A binder at this site on a KTSC domain-containing protein from Burkholderiales faced a mixed chemical problem. Nonpolar side chains from helix and strand lay close to acidic, basic and other polar groups. Covering nonpolar surface is generally favorable, but a polar group taken out of water needs a new partner to repay the cost.

The target sequence was: MRFLALAAIAALYQVAAAETVQVKYHGAVSLDSFACSDVRENSDVSRICYDKAERYMVIQLKATNYHYCEIDAATVQALLSSSSKRQFFQSRIRGSGSDGPFDCRTHPIPKKYRQ

The starting binder, a nanobody, was: QVQLVETGGGLVQPGGSLRLSCTASGFTVSKANMNWVRQAPGKGLEWLSGIGGILDTAYYADSVKGRFTISRDNAKNTLYLQMNSLQPDDTAVYFCAKSRYYLGSGYPDVGYFDYWGQGTQVTVSS

The two are predicted to dock like this:
């Protein structure tokens, strides 16, 4: 360490700050407890984030973040492994919109993420 | 700053075992898509194994399946590769790498890996 003091040590051990995203129809959600993966170019789905302990998914479609509640790990794994993430998302996760299997209006938002 | 440092390489006889370590700073290993890649002398990069950040699913190249095991220790922010039944054609520089992209069941394109360690030499020779 060339600078024994605070600056050199801080620069070497700095962990990136957690990101906060705006979730449509909900508000700000901190991604601190999520694990996230980007989706390659040429897909409407651009990023998938999941808090496994809370069974809570935030998915980015183009520039907009949406959330899904009480979504099980097996479904998230199937989404991650699918060859067409947009088709999988629409048919298996979103379903019929407000009547879908993981819609946060009919499945509770985890306490940690409530506004 | 993101940093990855590999250790644990060395000389081993055929049939032997080694465990490689990759210590990370600047991010949390358990939340990232992490990979092992090797480069044999005079050859290109070969992806060996990856472990997903979202669900801890591990994937292996056919060439190492059953012999190599990827794992991580969250307390030490460290990725491991346990290598058993080593043969001379396993001789290579071994790298750990971080990707922002999810690892599917297919082989990933290593060109999309964001951060790489400096590598550790493994030599399998009698």

All structures and binding outcomes described here were computational estimates, and none was measured. Residues are numbered sequentially along each chain, not by an antibody scheme, and every change was made in the binder.

The first mutant, I54E in CDR2, ranked far worse than the starting design. The isoleucine had rested against target A35, C36, S37, I48, Y50 and L80, a largely nonpolar patch. With glutamate, the binder could not be placed reliably on the target, probably because the patch offered little to compensate for burying a charge. Isoleucine stayed.

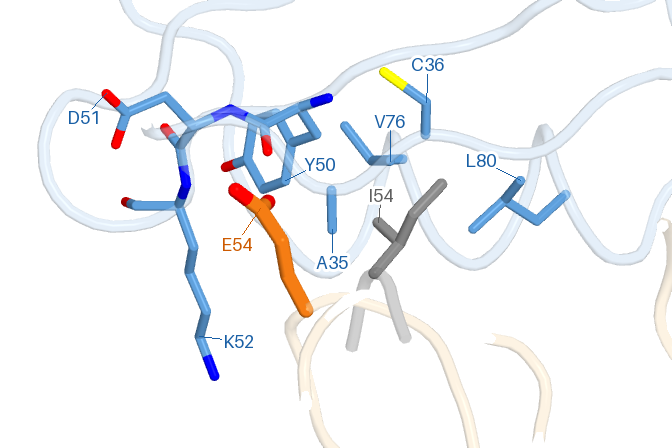
I54E is laid onto the earlier pose near target A35, C36, Y50 and L80, with the old side chain gray, the new one orange and target residues blue. In every panel, a dashed line is a polar contact in that particular model; only those that persist from model to model count as bonds in the text.

Y101I, in CDR3, was predicted to be neutral. The tyrosine had lain along target D38, V39 and R40, and isoleucine still reached D38 and R40. An aromatic ring therefore seemed dispensable here, but the starting design remained the best design so far.

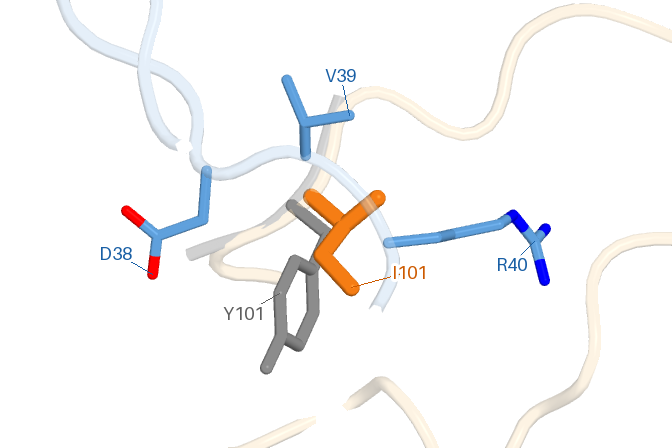
Y101I is shown beside target D38, V39 and R40.

A58T+Y107K ranked better, and both changes were kept. Neither position 58 in CDR2 nor position 107 in CDR3 touched the target consistently, before or after. The contacts did not explain the gain, and it could not be assigned to either change alone.

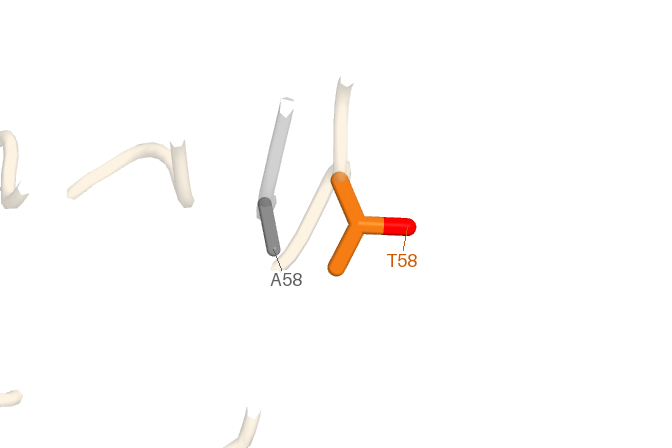
A58T is shown, with no target residue close enough to draw.

Adding L103P in CDR3 was predicted to be beneficial, and this mutant became the best design so far. Neither leucine nor proline made lasting contact with the target. Proline restricts backbone rotation, so it may have favored a loop shape suited to binding, though the contacts could not confirm that.

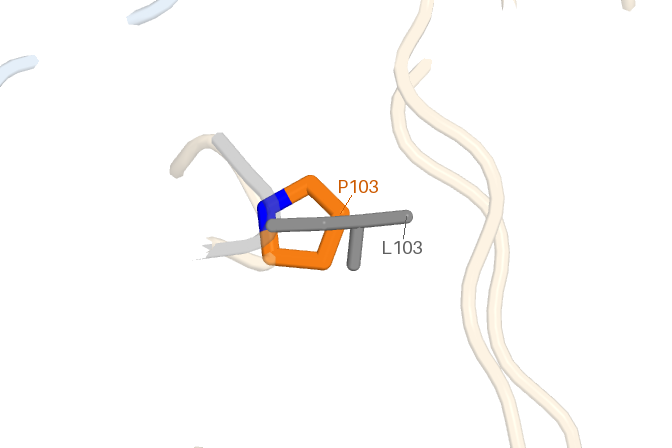
L103P is shown, with no target residue within drawing range.

L55V+R100H was predicted to bind worse and was set aside. In CDR2, L55 had spanned target Y50, K52, A73, V76 and Q77, whereas the shorter valine reached only Q77. In CDR3, histidine preserved the packing and the backbone-to-backbone hydrogen bond that R100 had made with target D38. Binder Y102 also lost its hydrogen bond to target Q77. Reduced coverage of the helix was a plausible cause, but the two changes were not separated.

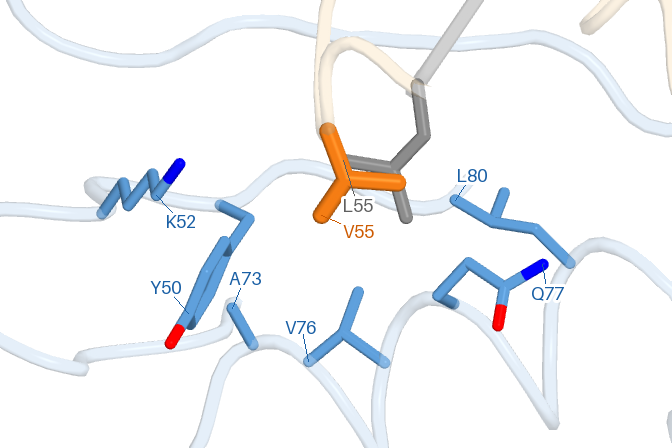
L55V is shown with target Y50, K52, A73, V76, Q77 and L80.

The mutant Y101I+Y102S ranked better and was carried forward. The binder shifted on the target, with I101 covering target D38, V39 and R40 as tyrosine had. Position 102 gave up a hydrogen bond to target Q77 and packing against L80, and gained a backbone hydrogen bond with target S37. Since Y101I had been neutral in an earlier background, the small serine, or the combination, may have let the loop settle more comfortably along the strand.

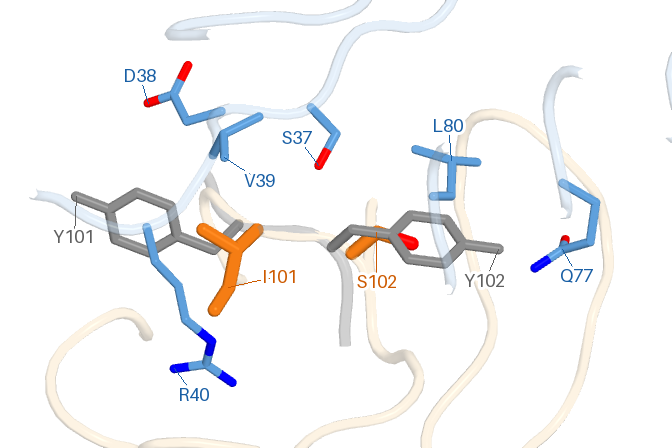
Y101I+Y102S is shown with target S37, D38, V39, R40, Q77 and L80.

R100Y+G106P was predicted to be strongly deleterious, and neither change was kept. Tyrosine retained the backbone hydrogen bond and packing with target D38 and also leaned on target R40, while CDR3 position 106 lost a glancing contact with R40. These small differences hardly accounted for the drop. Removing a positive charge beside D38 may have hurt, as may forcing proline into a glycine position.

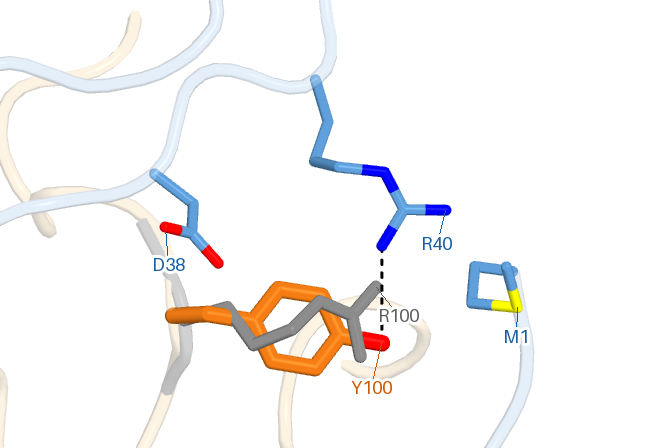
R100Y is shown near target M1, D38 and R40, with the old binder laid onto the new pose.

With I101F+P108S, the ranking was about the same, so the best design so far stood. Phenylalanine covered target D38, V39 and R40 just as isoleucine had, again suggesting that several bulky hydrophobic side chains could serve. Position 108 in CDR3 no longer brushed target R40, and binder S102 lost its backbone hydrogen bond with target S37, at no evident net cost.

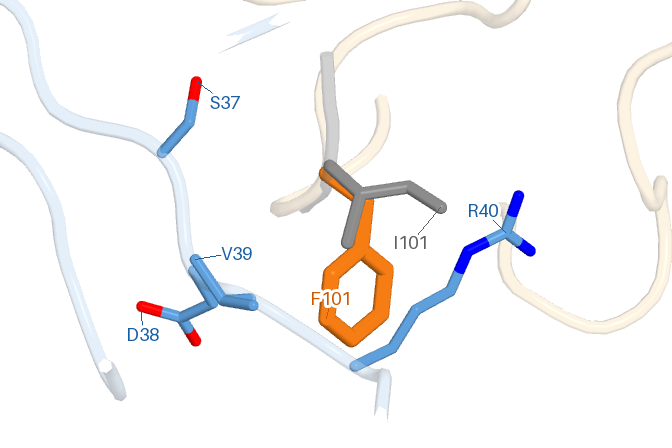
I101F is shown beside target S37, D38, V39 and R40.

G104S, also in CDR3, was predicted to bind better and was adopted. Neither glycine nor serine held a contact with the target, but farther along the loop binder Y112 gained a hydrogen bond to the backbone of target E41. Serine allows fewer backbone conformations than glycine, so it may have helped indirectly by positioning that tyrosine.

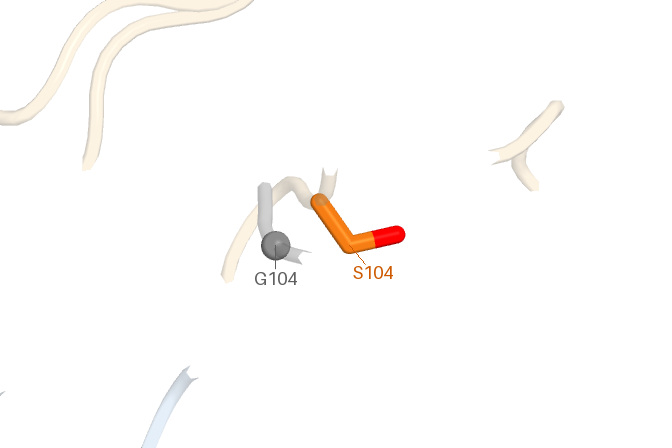
G104S is shown, with no target residue near enough to include.

Y112W ranked worse, and tyrosine was retained. Tryptophan still lay against target R40 but, lacking the tyrosine hydroxyl, made no hydrogen bond to the E41 backbone. Binder I101 also lost contact with target V39, and binder N33 in CDR1 switched its hydrogen bond from target S37 to the backbone of C36. The result suggested that a ring alone was not enough at position 112.

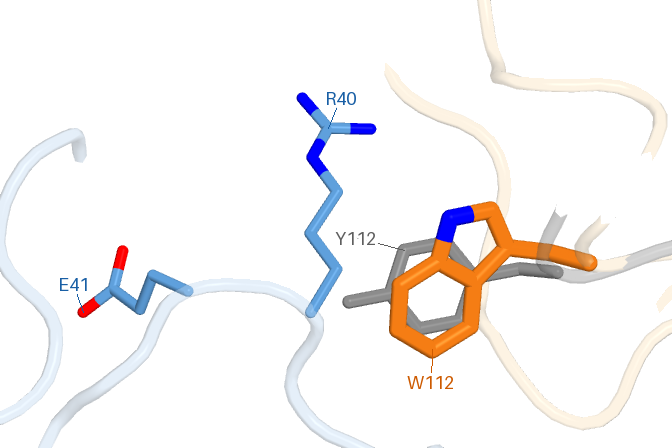
Y112W is shown with target R40 and E41.

I101N was predicted to bind far worse and was discarded. Where isoleucine had packed along target D38, V39 and R40, asparagine only grazed S37 and D38. Binder L55 lost contact with target Y50, and binder Y112 lost its bond to target E41. Asparagine is close to isoleucine in size but polar. Given that tyrosine and phenylalanine had both been tolerated, the position appeared to need a substantial nonpolar surface to lay against the valine and the carbon portions of its charged neighbors.

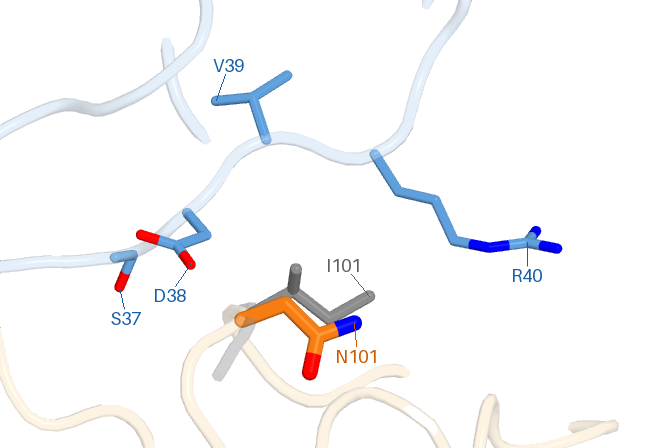
I101N is shown near target S37, D38, V39 and R40.

The change S102F was predicted to be deleterious, so serine stayed. Phenylalanine traded the hydrogen bond with target S37 for packing against target L80, a contact the original tyrosine had also made. Both aromatic residues thus belonged to designs that ranked below their serine counterparts, suggesting that a small polar residue suited this spot better than added nonpolar contact.

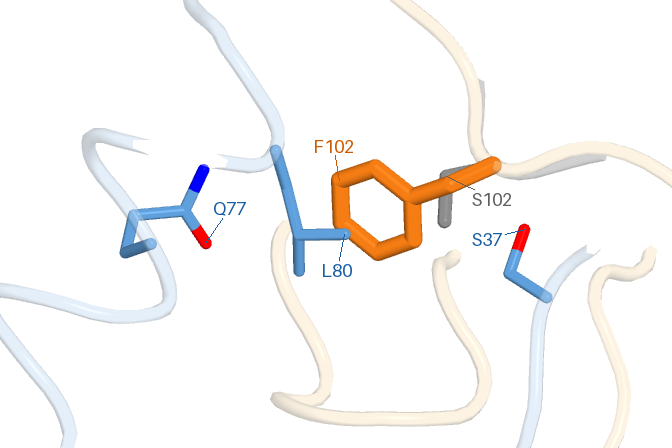
S102F is shown with target S37, Q77 and L80.

K31I, in CDR1, ranked far worse and was not kept. Lysine had hydrogen-bonded to the backbone of target D32 and rested on A35. Isoleucine touched target S33, F34 and A35 but lost that bond, and the binder shifted. Binder N33 gained a hydrogen bond to the backbone of target C36, and binder Y115 met target Q14. Meanwhile, binder I54 lost target C36 and I48, and binder L55 lost target Y50. The lysine may have helped hold an orientation that seated CDR2 on the nonpolar patch, a benefit the new contacts apparently could not replace.

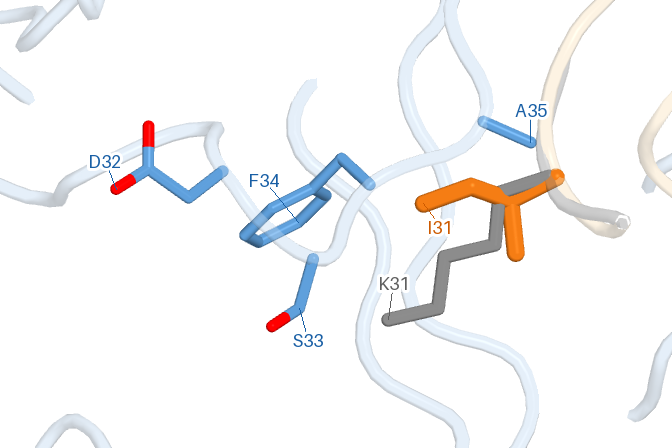
K31I is shown near target D32, S33, F34 and A35, with the old binder laid onto the new pose.

I54D was predicted to be strongly deleterious, leaving the best design so far unchanged. Isoleucine had covered the patch around target I48, Y50 and L80, and with aspartate no dependable bound arrangement emerged. Acidic side chains of both lengths had now fared badly here, consistent with a penalty for burying a carboxylate in place of hydrocarbon.

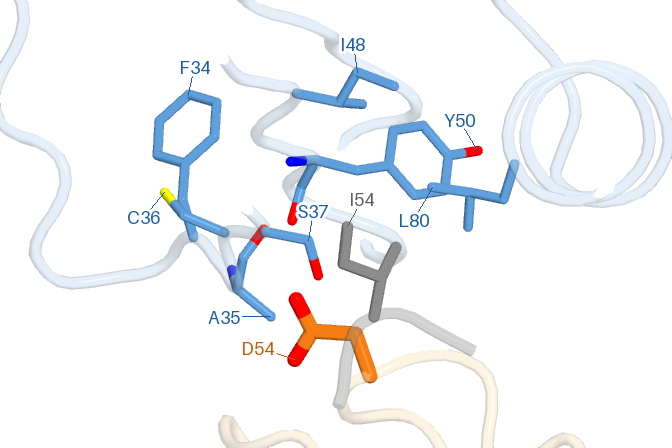
I54D is laid onto the earlier pose near target F34, A35, C36, S37, I48, Y50 and L80.

D109A, in CDR3, ranked far worse, and aspartate was retained. Both residues made only faint contact with target R40, so direct contacts explained little. Elsewhere, binder L55 lost packing with target V76, binder T57 lost packing with target Q77, and binder S102 lost its bond to target S37, while binder S104 gained one to the backbone of target L80. The aspartate may have supported the shape of CDR3 or offered a favorable charge near R40.

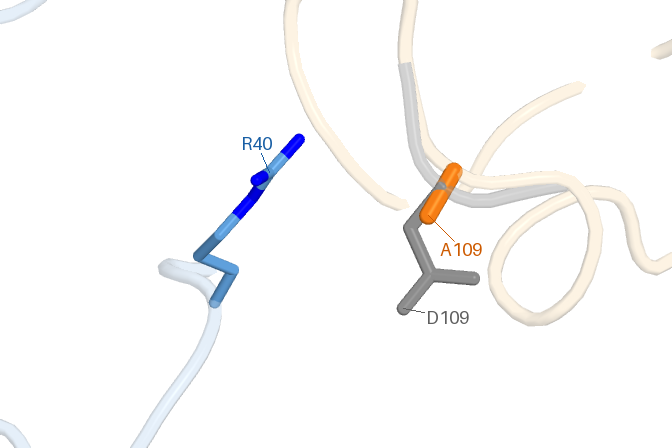
D109A is shown beside target R40.

R100K was predicted to bind worse and was set aside. Lysine kept the backbone hydrogen bond and packing with target D38, but not the salt bridge that arginine made in this design. Binder I101 also lost target V39, and binder Y112 lost its bond to target E41. Positive charge alone seemed insufficient, perhaps because the longer arginine, with its forked guanidinium group, met the carboxylate with better geometry.

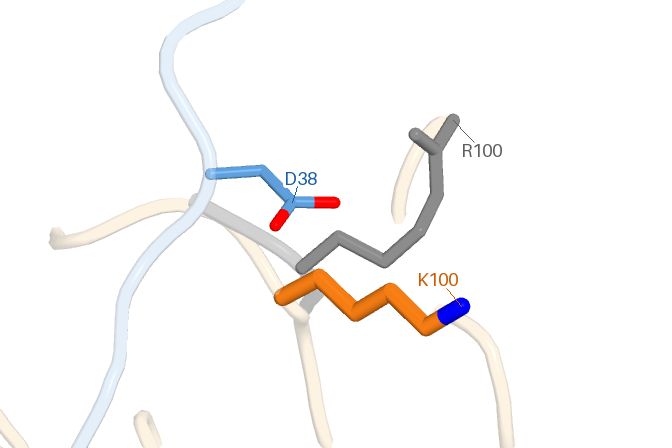
R100K is shown beside target D38.

The best design overall carried A58T+Y101I+Y102S+L103P+G104S+Y107K. It ranked far better than the starting nanobody, and its interface was predicted with confidence.

Its sequence was: QVQLVETGGGLVQPGGSLRLSCTASGFTVSKANMNWVRQAPGKGLEWLSGIGGILDTTYYADSVKGRFTISRDNAKNTLYLQMNSLQPDDTAVYFCAKSRISPSSGKPDVGYFDYWGQGTQVTVSS

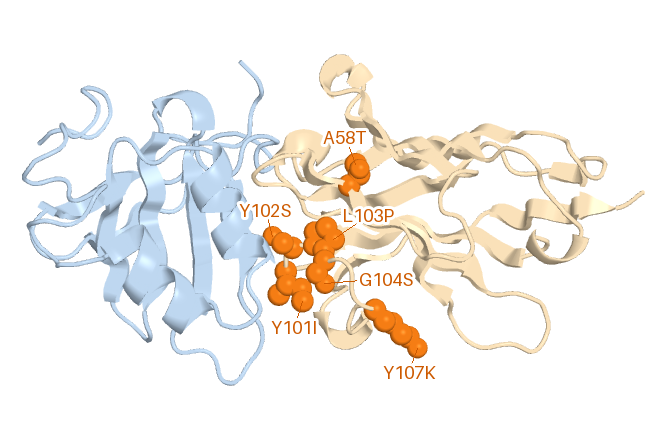
The final complex is shown with the target pale blue, the binder pale orange and the side chains that differ from the start as orange spheres.

Taken together, the predictions favored a binder with a hydrophobic center and well-placed polar contacts around it. In CDR2, I54 covered the nonpolar patch and L55 reached across the helix, while T57 and Y59, neither of them varied, hydrogen-bonded to target Q77. In CDR1, lysine was preferred at 31 for a pose that included its bond to the target D32 backbone, and N33 bonded to target S37. In CDR3, the favored residues were arginine at 100 to pair with target D38, a bulky hydrophobic side chain at 101, a small polar serine at 102 beside target S37, and tyrosine at 112 to reach target R40 and E41.

The predictions also favored binder P103, S104, D109 and the T58 and K107 pair, despite little or no direct contact. They argued against acidic residues at 54, asparagine at 101, aromatic bulk at 102 and, less certainly, a shorter side chain at 55. They also disfavored giving up the polar contacts at 31, 100 or 112, even when the replacement still packed against the target.